# Reading a Helical Binder Against a CxxH/CxxC Protein

## The target and its site

Our target is a CxxH/CxxC protein from the bacterium Solibacillus. Its name refers to short cysteine and histidine motifs, a kind that often holds a metal ion.

Target sequence: MYTTGREEKGLSFLLVFCLLQWVVDNISKIVNKFVEISEKKEGLKMKTYSCETHIDHALDMHVAETEQFPMMDFLSEEEKLSTTCSYCEQSATYVVSSK

The site combines two characters. One helix offers acidic residues, Glu52, Asp56 and Asp60, with Ile55, Leu59 and Val63 among them. Beside it lie a loop carrying Glu67, Gln68, Phe69 and Pro70, then strand residues Met71, Met72, Asp73, Phe74 and Tyr94. Lys99 adds a positive charge.

The binder is a 69-residue helical minibinder.

Starting binder: SMFEELRRRAYRLLDEDMNAAQLLLYAAMRAKGRPSLRSRMLMRELNRAKSRRRARRIVDEIVDIMAAQ

Backbone model:
Amino acid sequence: MYTTGREEKGLSFLLVFCLLQWVVDNISKIVNKFVEISEKKEGLKMKTYSCETHIDHALDMHVAETEQFPMMDFLSEEEKLSTTCSYCEQSATYVVSSK
Amino acid sequence: SMFEELRRRAYRLLDEDMNAAQLLLYAAMRAKGRPSLRSRMLMRELNRAKSRRRARRIVDEIVDIMAAQ
């Protein structure tokens, strides 16, 4: 059975055009919603856990994905016991999250 | 020197855009290789700095570590 992942570029351009027209019409509401979502996401931040070997990689990836320098903290001893590095099988010692 | 220019640029960014200051310093550290544990902890302290004077002291130490390597 042939399954095409359908070329998304043509649909993306059409959707972008329609979204741009909608954005122009509703810009103040969109800006306010983005601010609200950003504020709520700060309380629900996704976290990346890393061992000492991979901490620089975790920081690099966060910067590459978000263009923001992250929060970085040590895990408690209890957290280390229950948390594995995102990149290997070692215990995590750091947590990296969005500001 | 390059490190004095880095220091001046980082200072200016502290007043305008803390995230830009942090990205500048991080890029400089990574260009020299793997940041030391001390440098990573100073970047963490910079996130938490409550005063310009403390932030500038942290920047100074980061730059001094890089210049000494």

Its helices 2 and 3 make the contacts. Tyr26 and Leu23 sit on the greasy patch, while Arg30, Arg34, Arg40, Arg44 and Arg48 face target acids. The structures we discuss, and the direction of every change in binding, are computer predictions that no experiment has confirmed.

## The middle of helix 2

The first design puts tryptophan in place of Tyr26. It is a better predicted binder, and becomes the template. Tyr26 packs against the target's Leu59, Asp60, Val63 and Phe69 and hydrogen-bonds to Asp60 and to the backbone of Asp56 and Asp60. Trp26 gives up the backbone bonds but keeps the one to the Asp60 side chain, and packs on Asp56, Leu59 and Phe69. The larger aromatic surface probably outweighs the lost polar contacts.

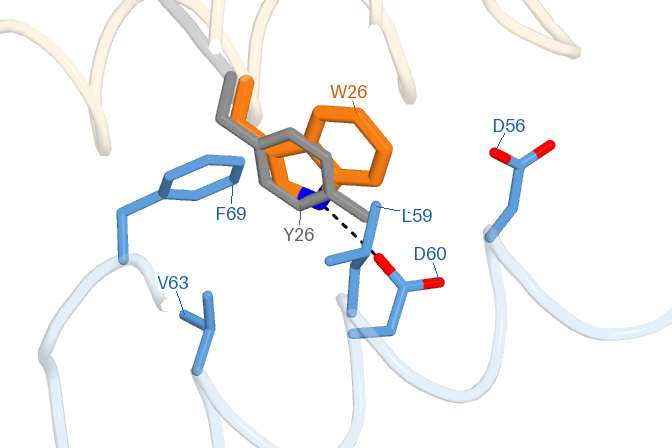
Close-up of tryptophan in place of Tyr26, old side chain gray and new one orange, with the target's Asp56, Leu59, Asp60, Val63 and Phe69 in blue. The close-ups each come from a single predicted structure, whose polar contacts are dashed; the description keeps to bonds found in a majority of the models.

One helical turn earlier, the next mutation is leucine in place of Gln22. The modelled interface improves again, so this design is the new template. Gln22 packs on the target's Phe69 and hydrogen-bonds to Lys99; Leu22 keeps only the packing. Meanwhile the binder's Asn47 picks up a hydrogen bond to Lys99. A plausible reading is that a nonpolar side chain simply suits Phe69 better.

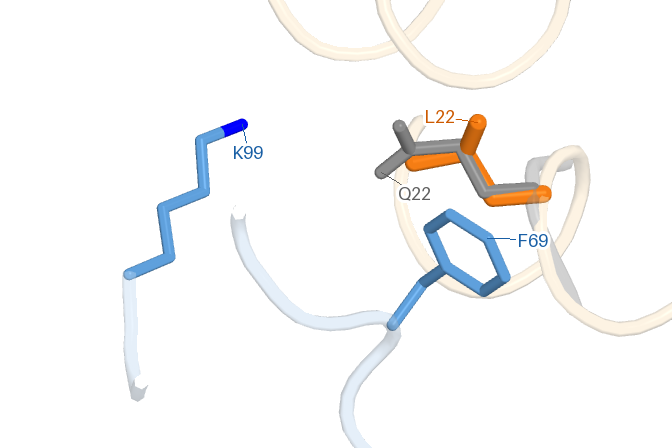
Close-up of leucine in place of Gln22, with the target's Phe69 and Lys99.

## The acidic helix and the strands beside it

Now three mutations arrive together: lysine in place of Arg30, proline in place of Arg34 and histidine in place of Met41. This design is a poorer predicted binder, and the template stays. Lys30 keeps the salt bridge to the target's Asp60. Pro34, however, has no steady contact, where Arg34 pairs with Asp56 and hydrogen-bonds to the backbone of Glu52. His41 only grazes Phe74, which Met41 packs against. The missing charge at position 34 may contribute, but the trio cannot be separated.

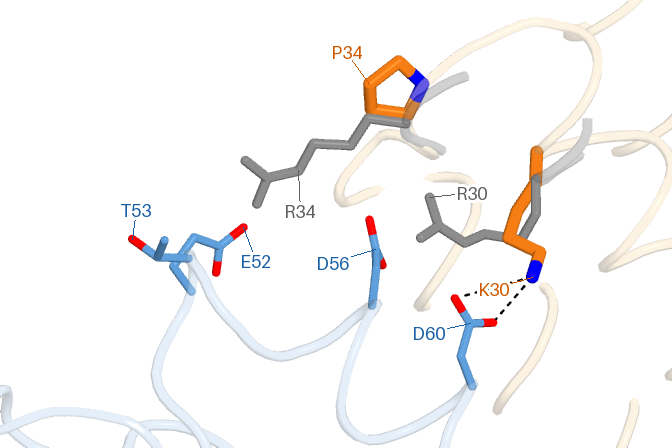
Close-up of lysine in place of Arg30 and proline in place of Arg34, with the target's Glu52, Thr53, Asp56 and Asp60.

With arginine in place of Ala27, on helix 2, the prediction hardly moves, and the template is unchanged. Ala27 has no steady target contact here; Arg27 forms a salt bridge with the target's Glu67. Perhaps that new charge pair is too exposed to water to add much.

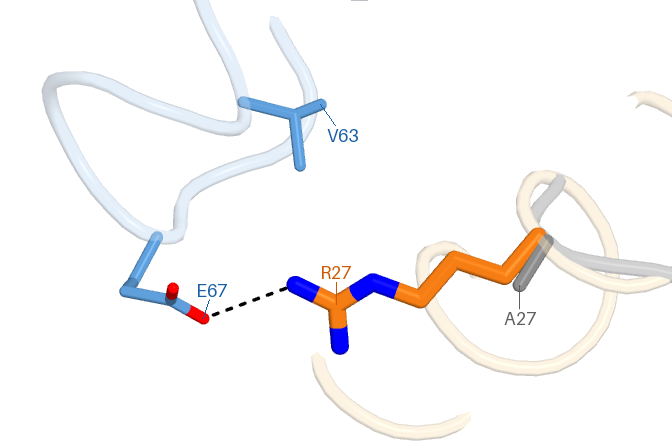
Close-up of arginine in place of Ala27, with the target's Val63 and Glu67.

The next design again has lysine in place of Arg30 and histidine in place of Met41, this time with isoleucine in place of Arg40. It is a better predicted binder and takes over as the template. Arg40 forms salt bridges with the target's Glu52 and Asp56 and packs on Ile55. Ile40 drops the charges and packs on Ile55, Asp56, Leu59 and Met72. His41 now packs on Phe74 and Tyr94 and hydrogen-bonds to Tyr94, while Lys30 still pairs with Asp60. Greasy contact at position 40 probably helps, though the credit belongs to the set.

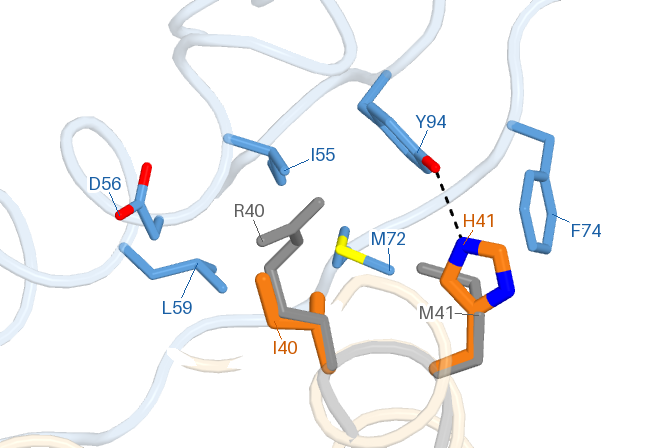
Close-up of isoleucine in place of Arg40 and histidine in place of Met41, with the old binder laid onto the new pose and the target's Ile55, Asp56, Leu59, Met72, Phe74 and Tyr94.

Consider glutamate in place of Arg9, asparagine in place of His41 and glutamate in place of Asp64. The modelled interface deteriorates, so we keep the template. Positions 9 and 64 have no steady target contact before or after. Asn41 merely brushes the target's Met72 and Phe74, losing the packing and hydrogen bond to Tyr94, and the whole pose shifts. Asparagine lacks histidine's aromatic ring, which may matter between two aromatic residues, but the mutations are not tested apart.

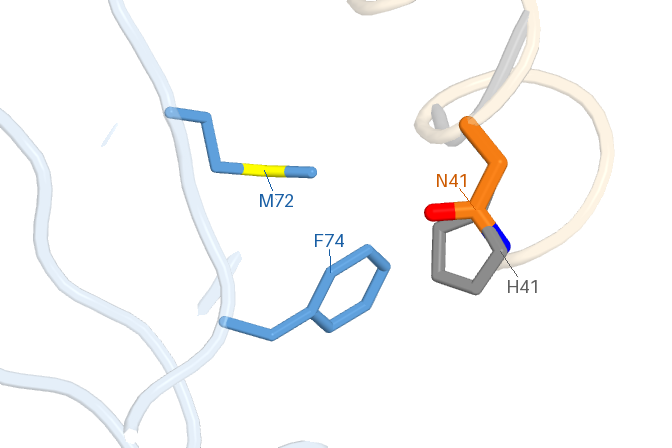
Close-up of asparagine in place of His41, with the old binder laid onto the new pose and the target's Met72 and Phe74.

Another trio: methionine in place of Glu5, leucine in place of Arg8 and isoleucine in place of Arg34. Predicted binding is about level with the template, which remains. Positions 5 and 8 on helix 1 stay clear of the target. Ile34 barely meets Asp56, giving up Arg34's salt bridge and its hydrogen bond to the backbone of Thr53. So losing those contacts need not be costly, which weakens our earlier suspicion about charge at this position. The contacts do not explain why.

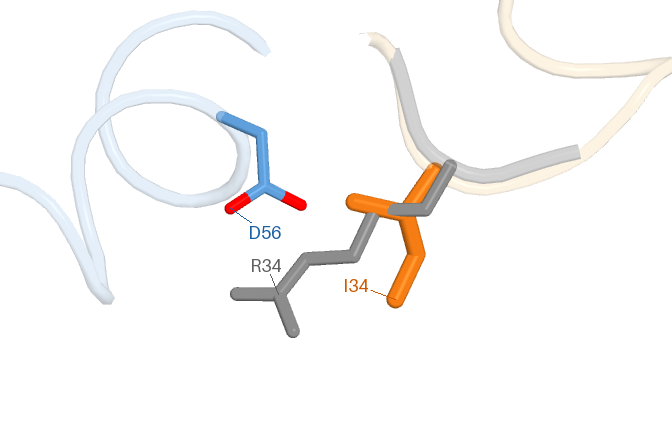
Close-up of isoleucine in place of Arg34, with the old binder laid onto the new pose and the target's Asp56.

Next come proline in place of Ala27, arginine in place of Lys30 and arginine in place of Ile40. This is a poorer predicted binder; the template holds. Arg40 regains salt bridges to the target's Glu52 and Asp56 and still packs on Ile55, but the contacts with Leu59 and Met72 vanish. Arg30 keeps its pairing with Asp60, Pro27 loses Ala27's packing on Leu19, and the pose shifts. Charge may be a poor exchange for greasy contact at position 40, though three changes share the result.

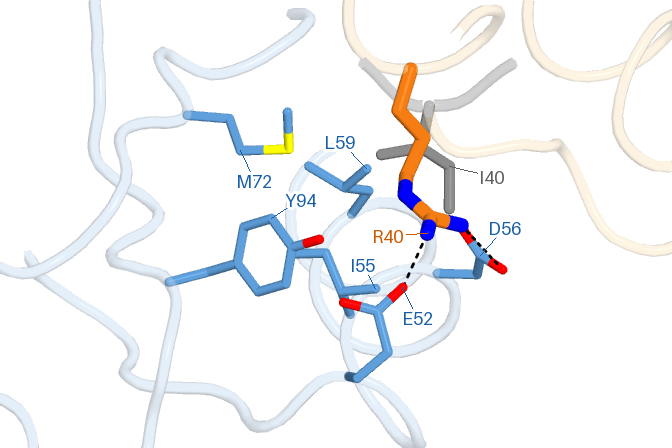
Close-up of arginine in place of Ile40, with the target's Glu52, Ile55, Asp56, Leu59, Met72 and Tyr94.

## Along helix 2 and into helix 1

Here we have tyrosine in place of Arg12, phenylalanine in place of Leu23 and isoleucine in place of Ala28. The prediction worsens, and the template stands. Tyr12, like Arg12, has no steady target contact. Leu23 packs on the target's Val63 and Phe69; Phe23 keeps Val63 but trades Phe69 for Glu67. Ile28 loses Ala28's faint touch on Leu19, and the binder's Asn19 loses a hydrogen bond to the backbone of Phe69. The bulkier ring at position 23 may disturb this patch, but it is not tested alone.

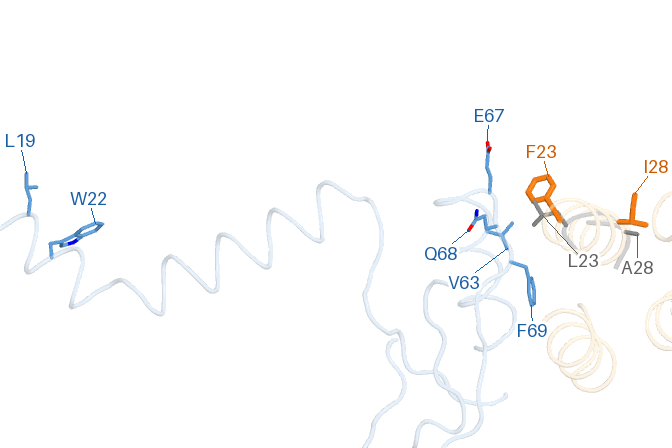
Close-up of phenylalanine in place of Leu23 and isoleucine in place of Ala28, with the target's Leu19, Trp22, Val63, Glu67, Gln68 and Phe69.

A single mutation follows, tyrosine in place of Ala31. It leaves predicted binding about where it was, and the template too. Neither residue makes steady contact with the target, which probably accounts for the flat result.

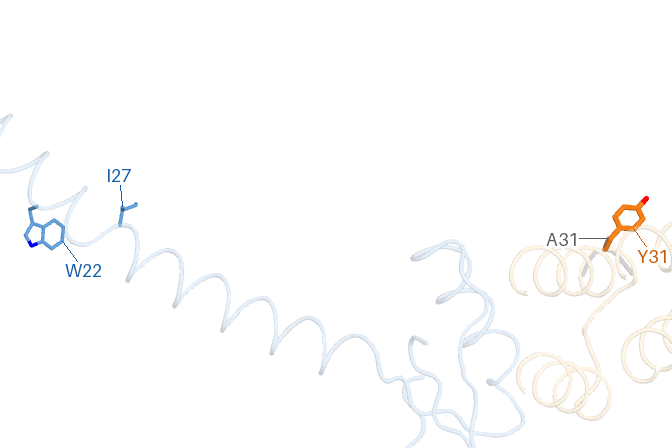
Close-up of tyrosine in place of Ala31, with the target's Trp22 and Ile27.

What about tyrosine in place of Trp26, arginine in place of Lys30 and methionine in place of His41? The modelled interface deteriorates severely, and the template is kept. Tyr26 still packs on the target's Leu59 and Phe69 and bonds to Asp60, but no longer packs on Asp56 or Asp60. Arg30 pairs with both Asp56 and Asp60. Met41 packs on Met72, Phe74 and Tyr94 without the hydrogen bond. Less aromatic surface at position 26 may be part of the cause, yet so many surviving contacts do not explain so large a drop.

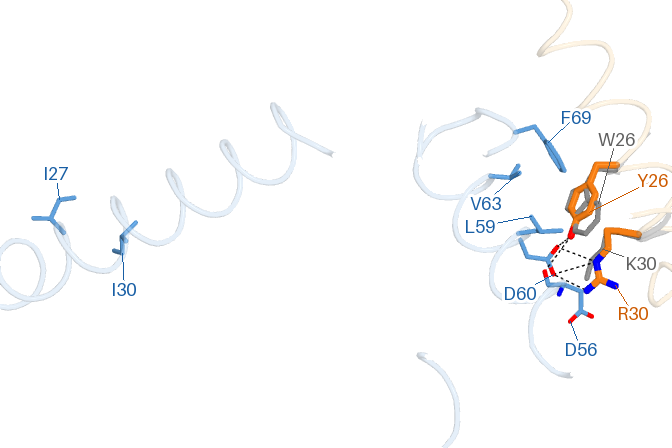
Close-up of tyrosine in place of Trp26 and arginine in place of Lys30, with the target's Ile27, Ile30, Asp56, Leu59, Asp60, Val63 and Phe69.

Isoleucine in place of Leu24, arginine in place of Ala27 and lysine in place of Arg34 make a design that predicts about the same as the template, so nothing is carried forward. Position 24 does not touch the target. Arg27 swaps packing on Leu19 for a salt bridge with Glu67. Lys34 preserves all of Arg34's contacts with Thr53 and Asp56, as its matching positive charge would suggest.

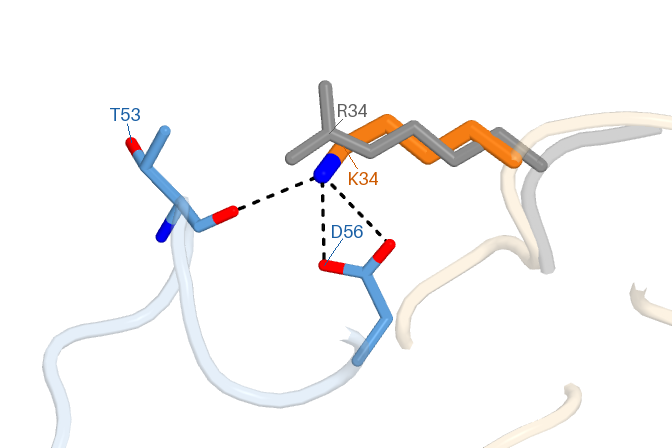
Close-up of lysine in place of Arg34, with the target's Thr53 and Asp56.

Phenylalanine in place of Glu5, methionine in place of Ala27 and asparagine in place of Lys30 come as a set. The result is a far poorer predicted binder, and the template stays put. The prediction settles on no dependable placement, so there are no new contacts to read. In the template, Lys30 pairs with the target's Asp60; uncharged asparagine cannot, which may contribute.

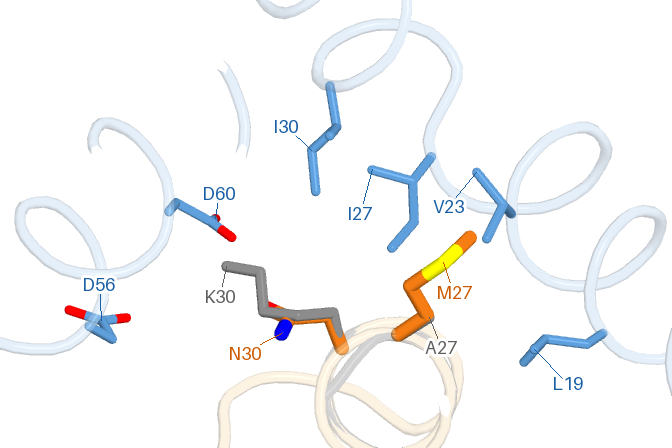
Close-up of asparagine in place of Lys30 and methionine in place of Ala27, with the variant laid onto the earlier design's pose and the target's Leu19, Val23, Ile27, Ile30, Asp56 and Asp60.

Back at position 31, we try asparagine in place of Ala31. Predicted binding does not noticeably change, nor does the template. The small polar side chain finds no steady target contact either, consistent with a position outside the interface.

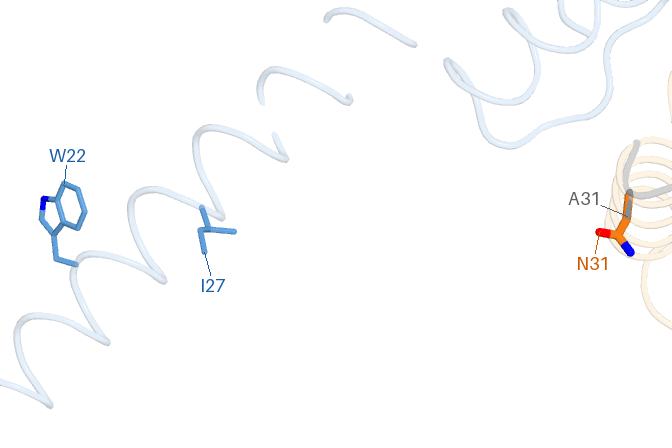
Close-up of asparagine in place of Ala31, with the target's Trp22 and Ile27.

The same position also receives leucine in place of Ala31. Again the design matches the template, which is retained. A greasy side chain gains no steady contact here, just as the aromatic and polar ones do not.

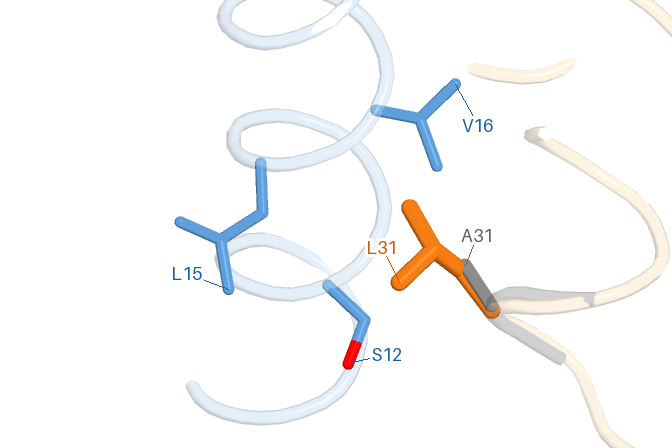
Close-up of leucine in place of Ala31, with the old binder laid onto the new pose and the target's Ser12, Leu15 and Val16.

Glutamine in place of Glu5, isoleucine in place of Leu6 and leucine in place of Lys30 are combined next. Predicted binding falls sharply; the template survives. Once more the model offers no trustworthy arrangement of the two chains. Helix 1 does not touch the target in the template, whereas Leu30 removes the charge that pairs with Asp60. That loss is a reasonable suspect, not an isolated cause.

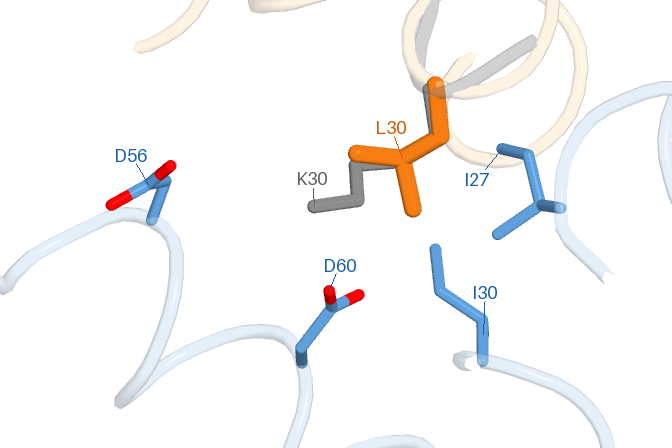
Close-up of leucine in place of Lys30, with the variant laid onto the earlier design's pose and the target's Ile27, Ile30, Asp56 and Asp60.

## Two central contacts revisited

On helix 3, phenylalanine stands in place of Ile40, alone. It is a far poorer predicted binder, and the template remains. Ile40 packs among the target's Ile55, Asp56, Leu59 and Met72; with Phe40 the predicted placement becomes unreliable. Both residues are greasy, so the larger size of phenylalanine is the likelier problem.

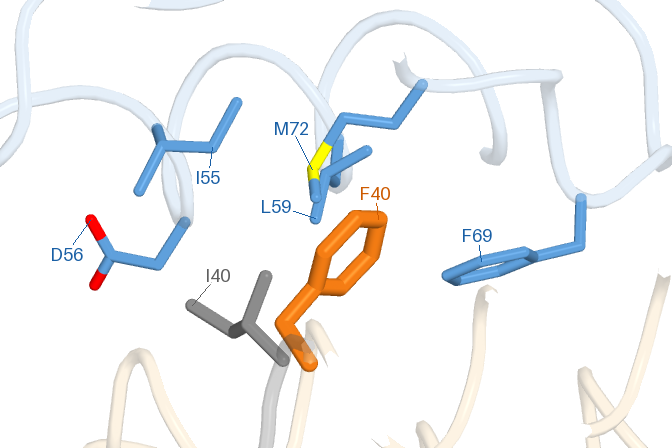
Close-up of phenylalanine in place of Ile40, with the variant laid onto the earlier design's pose and the target's Ile55, Asp56, Leu59, Phe69 and Met72.

Proline in place of Ala27 now appears by itself. The prediction stays essentially level, and so does the template. Pro27 loses the packing on the target's Leu19, a small contact that seems dispensable. This also makes proline an unlikely sole culprit in the earlier trio that contained it.

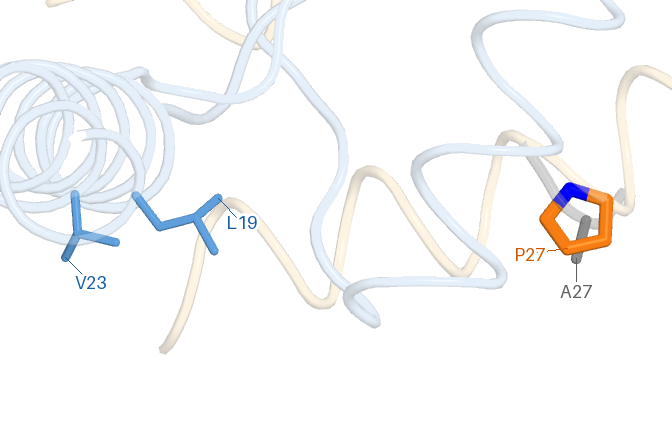
Close-up of proline in place of Ala27, with the target's Leu19 and Val23.

At the centre of helix 2 we place lysine in place of Trp26. The modelled interface deteriorates drastically, leaving the template as it is. No reliable pose emerges. Lysine's positive charge might seem welcome near Asp56 and Asp60, but it has no aromatic surface to cover Leu59 and Phe69, the probable reason for the loss.

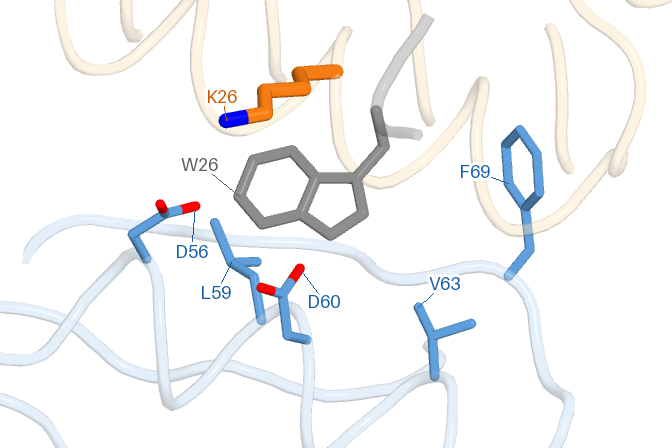
Close-up of lysine in place of Trp26, with the target's Asp56, Leu59, Asp60, Val63 and Phe69.

The best design overall is therefore the template we have been holding, with Leu22, Trp26, Lys30, Ile40 and His41. It is a far better predicted binder than the starting design.

Best design: SMFEELRRRAYRLLDEDMNAALLLLWAAMKAKGRPSLRSIHLMRELNRAKSRRRARRIVDEIVDIMAAQ

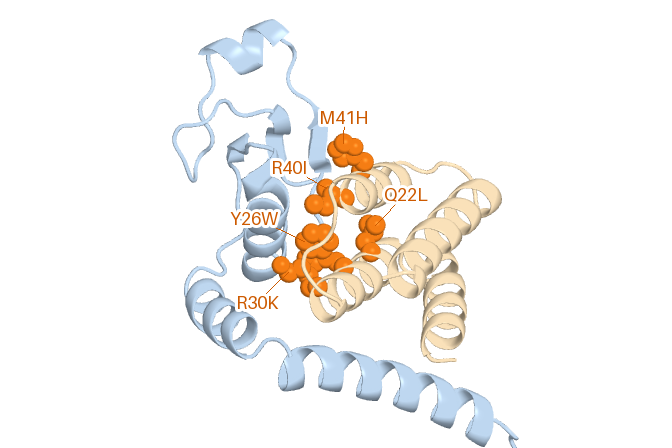
The whole final complex, target pale blue and binder pale orange, with the side chains that differ from the start as orange spheres.

## What this target wants from a binder

The predictions favor a greasy, aromatic centre with charge around it. Position 26 carries most weight: it wants tryptophan to cover Leu59 and Phe69 while bonding to Asp60, and lysine there is to be avoided. Position 22 favors leucine against Phe69. Position 40 favors isoleucine; phenylalanine alone is strongly disfavored, and arginine appears in a losing set.

Other lessons carry more doubt. Lysine at position 30 pairs with Asp60, and every set that replaces it loses, though it is never replaced alone. Histidine at position 41 suits Phe74 and Tyr94 in the best design, but it also appears in a losing set. Leucine at position 23 looks worth keeping, on similarly shared evidence.

Position 34 tolerates lysine, and even isoleucine, within sets; proline there appears only in a losing one. Position 27 accepts arginine or proline, and position 31 accepts whatever has been tried, so neither offers much to gain. Asn19, Arg44 and Asn47 make polar contacts with the loop and strands, but no mutation tests them. The predictions favor spending effort where a side chain meets the target, and matching its size as well as its chemistry.